Side-chain replacements in a nanobody against a bacterial DUF5615 protein

A tryptophan on a helix, with two phenylalanines nearby, was the most distinctive residue at this site on the target, a bacterial DUF5615 domain-containing protein. All structures and outcomes here were computed, and none was measured.

Target sequence: MKIKLDENLPVSLAVALRQLGHDTDTVADENLCGCPDDAVWQGAQGEGRFLVTQDLDFSDARRFTPGTHAGILLLRLKEPGMTALEGHVLRLFRNEPVETWSGRLVIATDLKLRLR

Starting nanobody: QVQLQESGGGLVQAGGSLRLSCAKSGRTIDYAAIGWFRQAPGKEREFVAAISRSGDWTNYADSVKGRFTILRDKGMNTAYLQMNSLEPEDTAVYYCAAIQFYIRRGIQEFFWGQGTQVTVSS

Predicted complex (target, then binder):
Amino acid sequence: MKIKLDENLPVSLAVALRQLGHDTDTVADENLCGCPDDAVWQGAQGEGRFLVTQDLDFSDARRFTPGTHAGILLLRLKEPGMTALEGHVLRLFRNEPVETWSGRLVIATDLKLRLR
Amino acid sequence: QVQLQESGGGLVQAGGSLRLSCAKSGRTIDYAAIGWFRQAPGKEREFVAAISRSGDWTNYADSVKGRFTILRDKGMNTAYLQMNSLEPEDTAVYYCAAIQFYIRRGIQEFFWGQGTQVTVSS
Repeated sequence: MKIKLDENLPVSLAVALRQLGHDTDTVADENLCGCPDDAVWQGAQGEGRFLVTQDLDFSDARRFTPGTHAGILLLRLKEPGMTALEGHVLRLFRNEPVETWSGRLVIATDLKLRLR
Repeated sequence: QVQLQESGGGLVQAGGSLRLSCAKSGRTIDYAAIGWFRQAPGKEREFVAAISRSGDWTNYADSVKGRFTILRDKGMNTAYLQMNSLEPEDTAVYYCAAIQFYIRRGIQEFFWGQGTQVTVSS
């Protein structure tokens, strides 16, 4: 799976996802070129990258028509430390059918997943 | 301004096939995906299929999976919708759209074509 990690996620998560066989890119790498945020996200969608983020601006599913994007994982942990974020995402990628999440907004809390 | 023109619609018997084309012309804009939507009389416009600009992902509505295929031509900025095993419930006006993402502003923006009628008779 092609993945784009938002800037607020641990750098070690990118390494771990690559070790699981995912083509993983980060917003931090894109920021080295000084690109505007919208251009970075439109570029990631154009490349077919599944987005992993904590940004609540993605929480309104009505703004992202199902099927029209590469998929979005929104993490909503109660205590989102770097270790908790990495552990949670890796658990999801090991145990869930993440390849079926294209075009879906997936909201992950500490205890639940909701697909929109 | 980008302009989209659908073609390839028409009347076909159930079980038949059609190929729709969506040609993009006018001012060049950056976009992330091209999609197909349809609207039957008295219903809301619904998603059918989409393909990323790179072609690396495709998505289909459950109702068309296995029957419809979205394709693109890199050199011509044209997307196609191959529709096989057509059923009367596929009767609708089919629209293509170029899709842009302004994600930090929470906006997808759609540039719509005029639509092409597909009618499937039993």

Numbering runs sequentially along each chain, without an antibody scheme. Replaced residues always belong to the nanobody, and the residues they touch belong to the target. Each mutant was built on the current lead and compared with it.

Mutant 1 was F101→Y + R105→S + E109→P, all in CDR3. F101 had rested against Q45 and H69 and hydrogen-bonded to Q42 through its backbone. R105 had grazed D38 and R63, and E109 had no steady partner. The mutant scored far below the start and could not be placed reliably. A misplaced hydroxyl or a proline-stiffened loop could have been responsible.

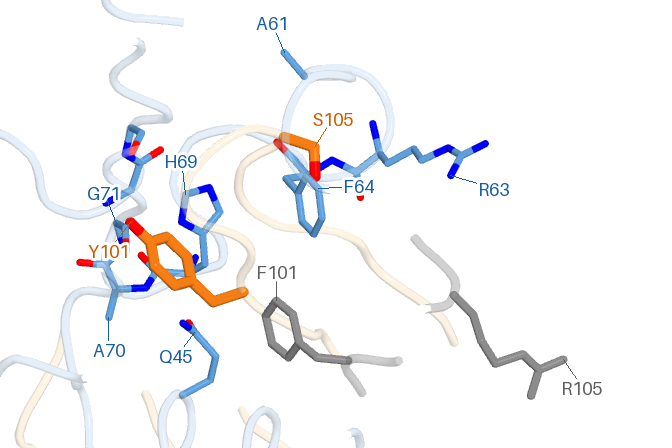
F101→Y + R105→S overlaid on the earlier pose near target Q45, R63, F64 and H69, with old side chains gray, new ones orange and target residues blue. Here and below, any dashes link polar atoms that lie close in one sampled model; some don't hold up in repeat predictions, and the text doesn't count them.

Mutant 2 combined R53→T in CDR2 with F101→V + F110→L in CDR3. Unlike the well-packed F101, R53 had only brushed G46, and F110 had skimmed T65 and T68. Computed binding went down, and the pose became uncertain. Valine may have been too short to fill the space left by the ring at 101.

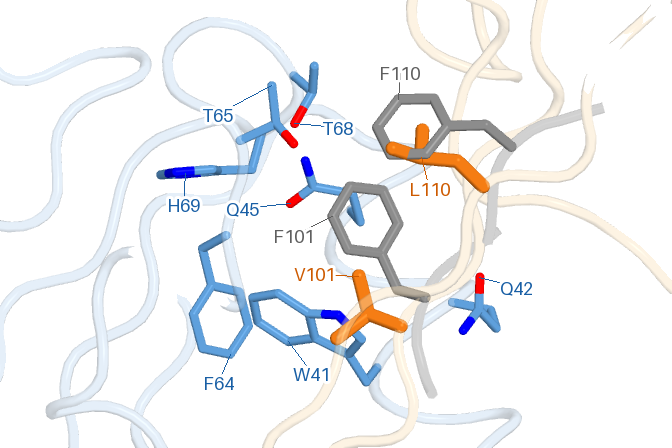
F101→V + F110→L near target Q45, F64, T65 and T68.

Mutant 3, N59→T, altered a CDR2 residue that had hydrogen-bonded to target S102 and the backbones of G67 and H69. It was predicted to impair binding, and no dependable pose emerged. The shorter, branched threonine probably could not reach that loop as the amide had.

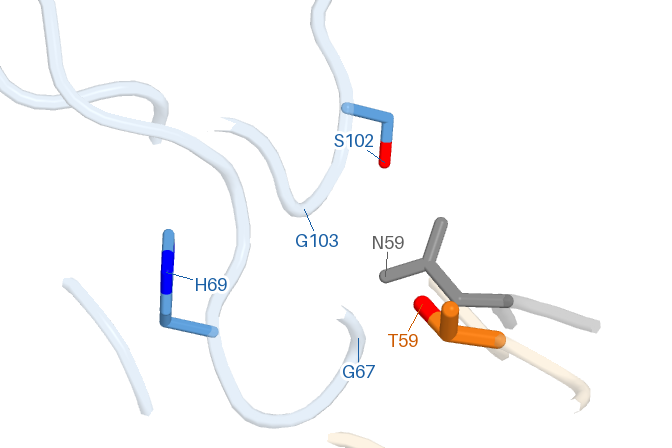
N59→T beside target G67, H69 and S102.

Mutant 4 was Q108→E in CDR3, where glutamine had leaned on F64 and hydrogen-bonded to T65 and T68. It scored above the start and became the current lead. Glutamate kept those contacts and added packing against T65, perhaps because a carboxylate accepts hydrogen bonds well from threonine hydroxyls and backbone amides. Elsewhere, nanobody R53 gained a backbone bond to G46, and W57 took over from N59 in bonding to target S102.

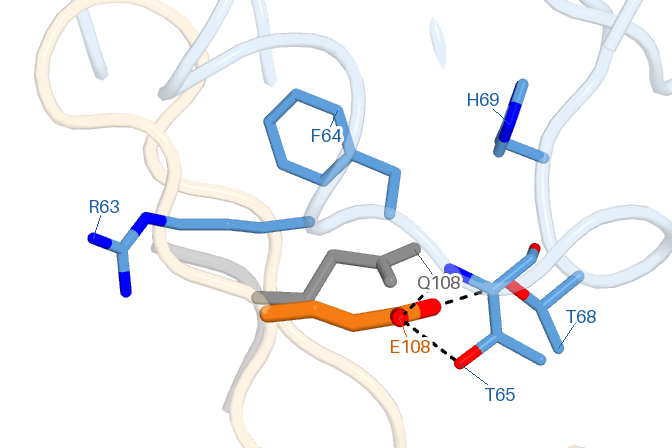
Q108→E beside target F64, T65 and T68.

Mutant 5 carried R53→W + F101→L + R104→S. R53 had bonded to G46, F101 had nestled among Q45, F64, T68 and H69, and R104 in CDR3 had formed salt bridges with D6, D37 and D55. The set was predicted to hurt. W53 lost the backbone bond, L101 lost Q45, and S104 offered only a hydrogen bond to D38. Any of these losses could have contributed.

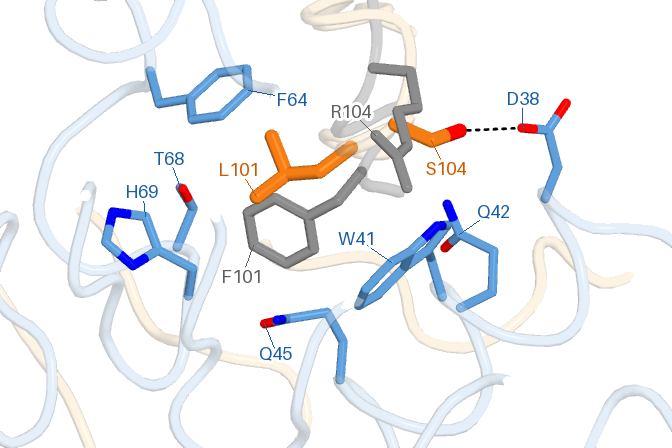
F101→L + R104→S near target D38, W41, Q45 and F64.

Mutant 6 was W57→N + I99→Y + R105→K. W57 in CDR2 had lain across G48, T68, H69 and A70, while in CDR3 I99 had touched T68 and R105 had paired with D38. Computed binding fell sharply, leaving no trustworthy pose. Losing the broad indole surface was a plausible cause.

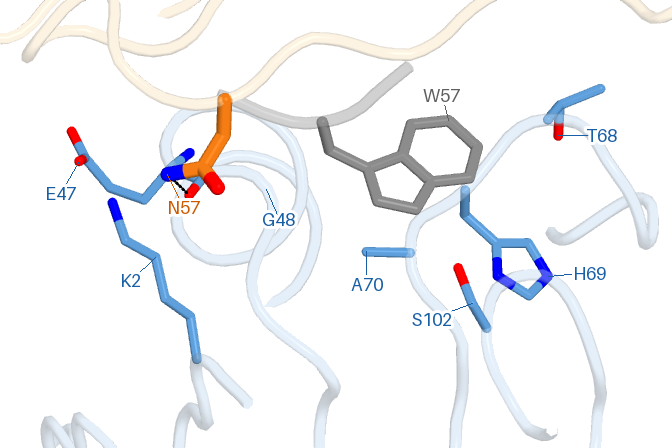
W57→N near target G48, T68, H69 and A70.

Mutant 7, Y102→G, removed a CDR3 ring that had rested on D38. It scored below the current lead. Glycine hardly reached the target, and its neighbor I103 lost contact with W41, L56 and F64. This suggested that a more flexible loop held I103 less well in the hydrophobic patch.

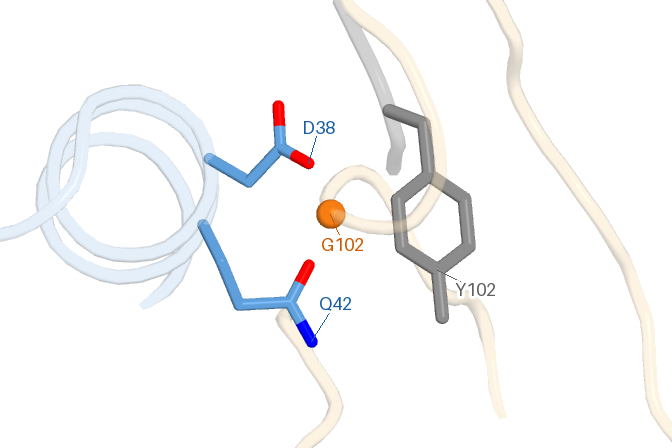
Y102→G beside target D38 and Q42.

Mutant 8, F110→Y, added a hydroxyl to a ring that had just grazed T65. Predicted binding went down. Tyrosine remained peripheral, while framework F47 lost G67, Q100 lost Q42 and F101 lost Q45. CDR2 gained contacts, however, so the cause was unclear.

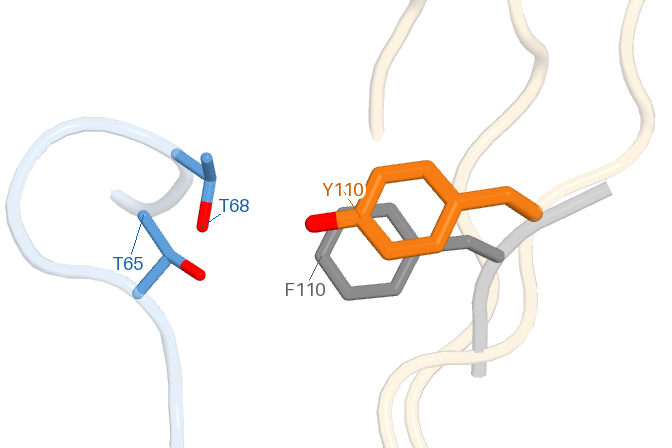
F110→Y beside target T65 and T68.

Mutant 9 was A32→P + D56→E + W57→K. A32 in CDR1 had touched Q42 and Q45, D56 in CDR2 had formed a salt bridge with K2, and W57 had covered the loops around G48 and H69. It scored far below the current lead, with no settled pose. Lysine may have been a poor substitute for a flat ring so near target K2, though proline could also have distorted CDR1.

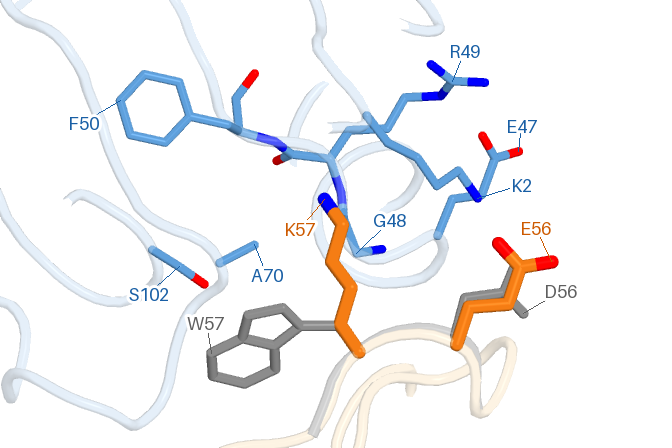
D56→E + W57→K overlaid on the earlier pose near target K2, G48 and A70.

Mutant 10 carried D30→N + S54→Y + I103→Y, one in each CDR. D30 had bonded to Q42, S54 had bonded to the G46 backbone, and I103 had sat against W41, L56 and F64. The set was predicted to impair binding greatly. N30 and Y54 kept their backbone bonds, but the serine's additional bond vanished, and Y103 traded L56 and F64 for L51. The larger, more polar tyrosine may have fitted that patch poorly.

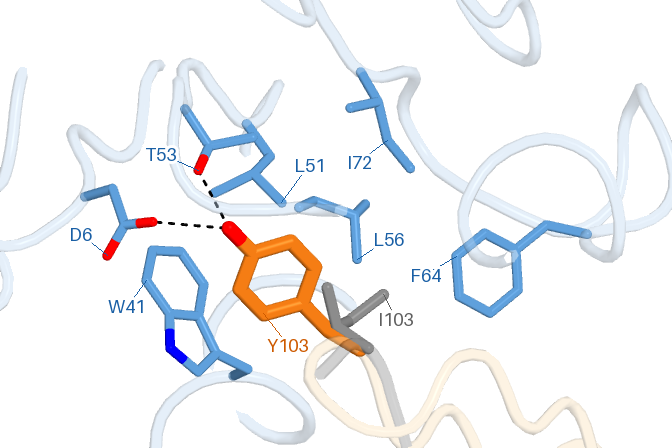
I103→Y among target W41, L51, L56 and F64.

Mutant 11 was F101→L + R104→K + E108→N, changing the ring against Q45, the arginine bridging the aspartates and the glutamate bonded to T65 and T68. Computed binding declined. Leucine again lost Q45, lysine lost D37, and asparagine kept the bond to the T65 backbone but missed both threonine side chains. Each replacement seemed to lack reach.

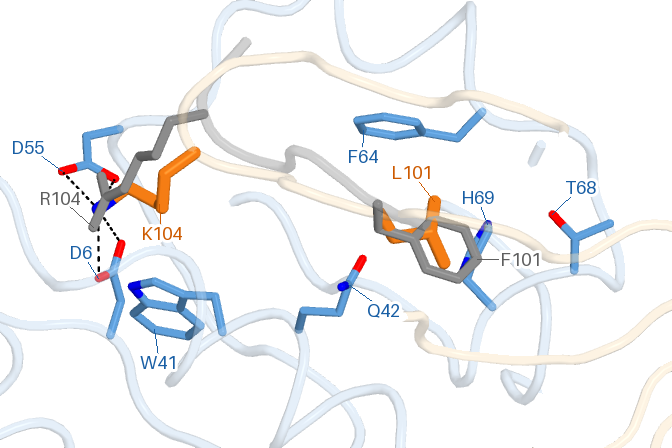
F101→L + R104→K near target D6, W41, D55 and F64.

Mutant 12, A50→K, changed a small CDR2 residue in faint contact with G67 and T68. It scored far lower, and its placement was unreliable. There was probably no room for a long, charged side chain beneath that target loop.

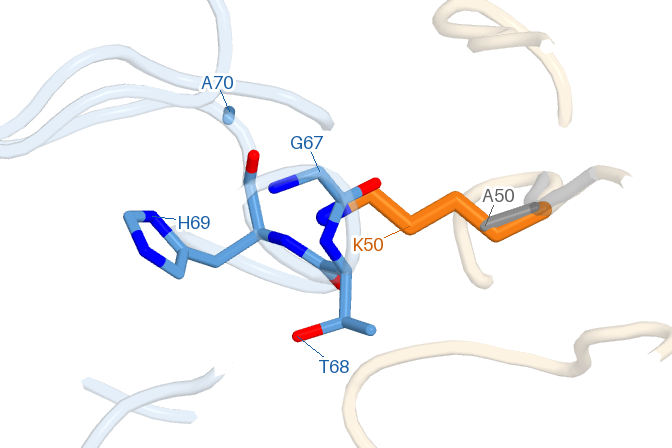
A50→K overlaid on the earlier pose near target G67 and T68.

Mutant 13 was A33→I + F101→W + Y102→D. A33 in CDR1 had scarcely reached T68, F101 had contacted Q45, F64, T68 and H69, and Y102 had rested on D38. Computed binding went up markedly, making this the current lead, with E108 retained. I33 met Q45 and H69, while W101 spanned W41, Q45 and F64. Fuller packing was the likely benefit, although no replacement was tested alone. D102 sat near the like-charged D38 and may merely have been tolerated. Nanobody R104 no longer made its salt bridges.

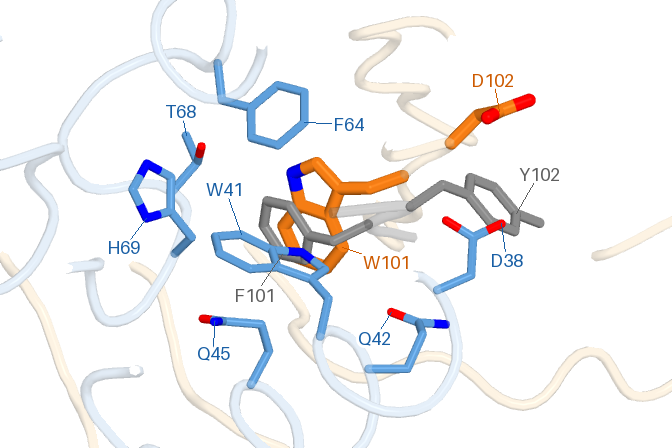
F101→W + Y102→D near target D38, W41, Q45 and F64.

Mutant 14 carried S52→Y + D56→N + I99→W. S52 in CDR2 had skimmed the stretch from Q45 to G48, D56 had paired with K2, and I99 had brushed T68. The combination was predicted to hurt badly and gave no convincing pose. Crowding by the new rings or loss of the salt bridge could have explained it.

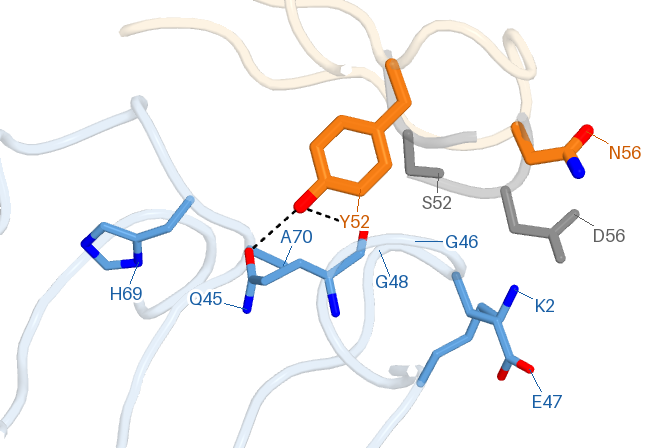
S52→Y + D56→N near target K2, G46, E47 and G48.

Mutant 15, S52→T, added only a methyl group to that serine bordering Q45 through G48. It scored far below the current lead and could not be positioned with confidence. Together with the tyrosine mutant, this suggested a tight space where even a small branch disturbed CDR2.

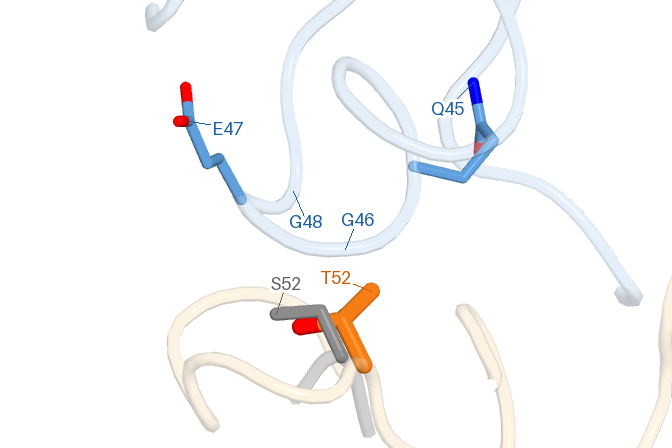
S52→T beside target Q45, G46, E47 and G48.

Mutant 16 was R53→S + W101→K + R104→K. R53 had bonded to the G46 backbone, W101 had pressed against W41, Q45 and F64, and R104 had only grazed D38 and D60. Predicted binding dropped steeply, with no reliable pose. Putting a charge into the aromatic patch at 101 seemed the likeliest problem.

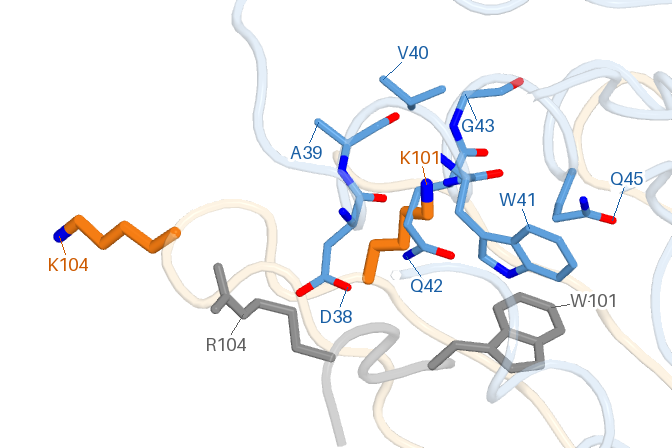
W101→K + R104→K overlaid on the earlier pose near target D38, W41 and Q45.

Mutant 17 was A32→D + R53→W + W101→F. A32 had touched Q45, R53 had lain on G46, and W101 had filled the space by W41 and F64. It scored far below the current lead, and its pose was unresolved. Because phenylalanine had served at 101 in earlier leads, the new charge at 32 or the bulk at 53 may have shared the blame.

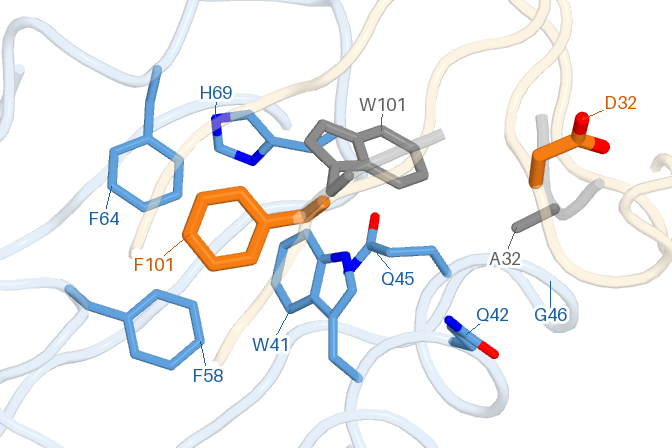
A32→D + W101→F near target W41, Q42, Q45 and F64.

The best design overall was mutant 13, carrying A33→I + F101→W + Y102→D + Q108→E. It scored far above the start, and its interface was predicted with moderate confidence.

Final sequence: QVQLQESGGGLVQAGGSLRLSCAKSGRTIDYAIIGWFRQAPGKEREFVAAISRSGDWTNYADSVKGRFTILRDKGMNTAYLQMNSLEPEDTAVYYCAAIQWDIRRGIEEFFWGQGTQVTVSS

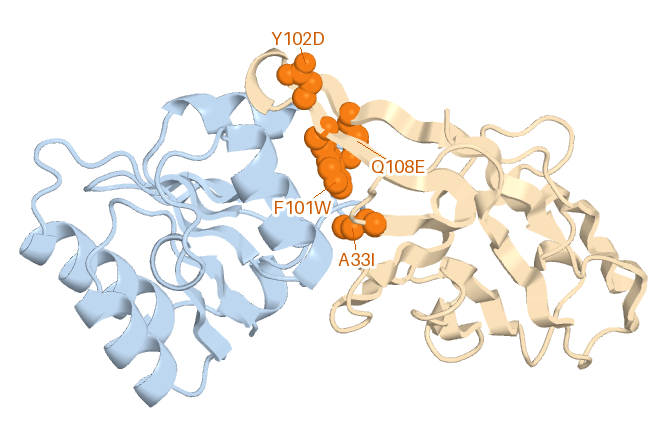
The final complex, with the target pale blue, the nanobody pale orange and side chains that differ from the start shown as orange spheres.

The predictions favored a binder that covered the target's W41 and F64 patch with a large aromatic at 101 and isoleucine at 103, while A32 and I33 packed against target Q45. They favored glutamate at 108 facing target T65 and T68, the only replacement predicted to improve binding on its own. In CDR2, the preferred arrangement had backbone bonds from 53 and 54 to target G46, an aspartate at 56 for K2, a broad ring at 57 and asparagine at 59 reaching G67.

They disfavored lysine at nanobody position 50, extra bulk at 52, threonine at 59, glycine at 102 and tyrosine at 110. Less directly, the combined replacements argued against small or charged side chains at 57 and 101. Light contact did not make a position free to change, since A50 and S52 hardly touched the target yet single replacements at either were expected to hurt binding severely.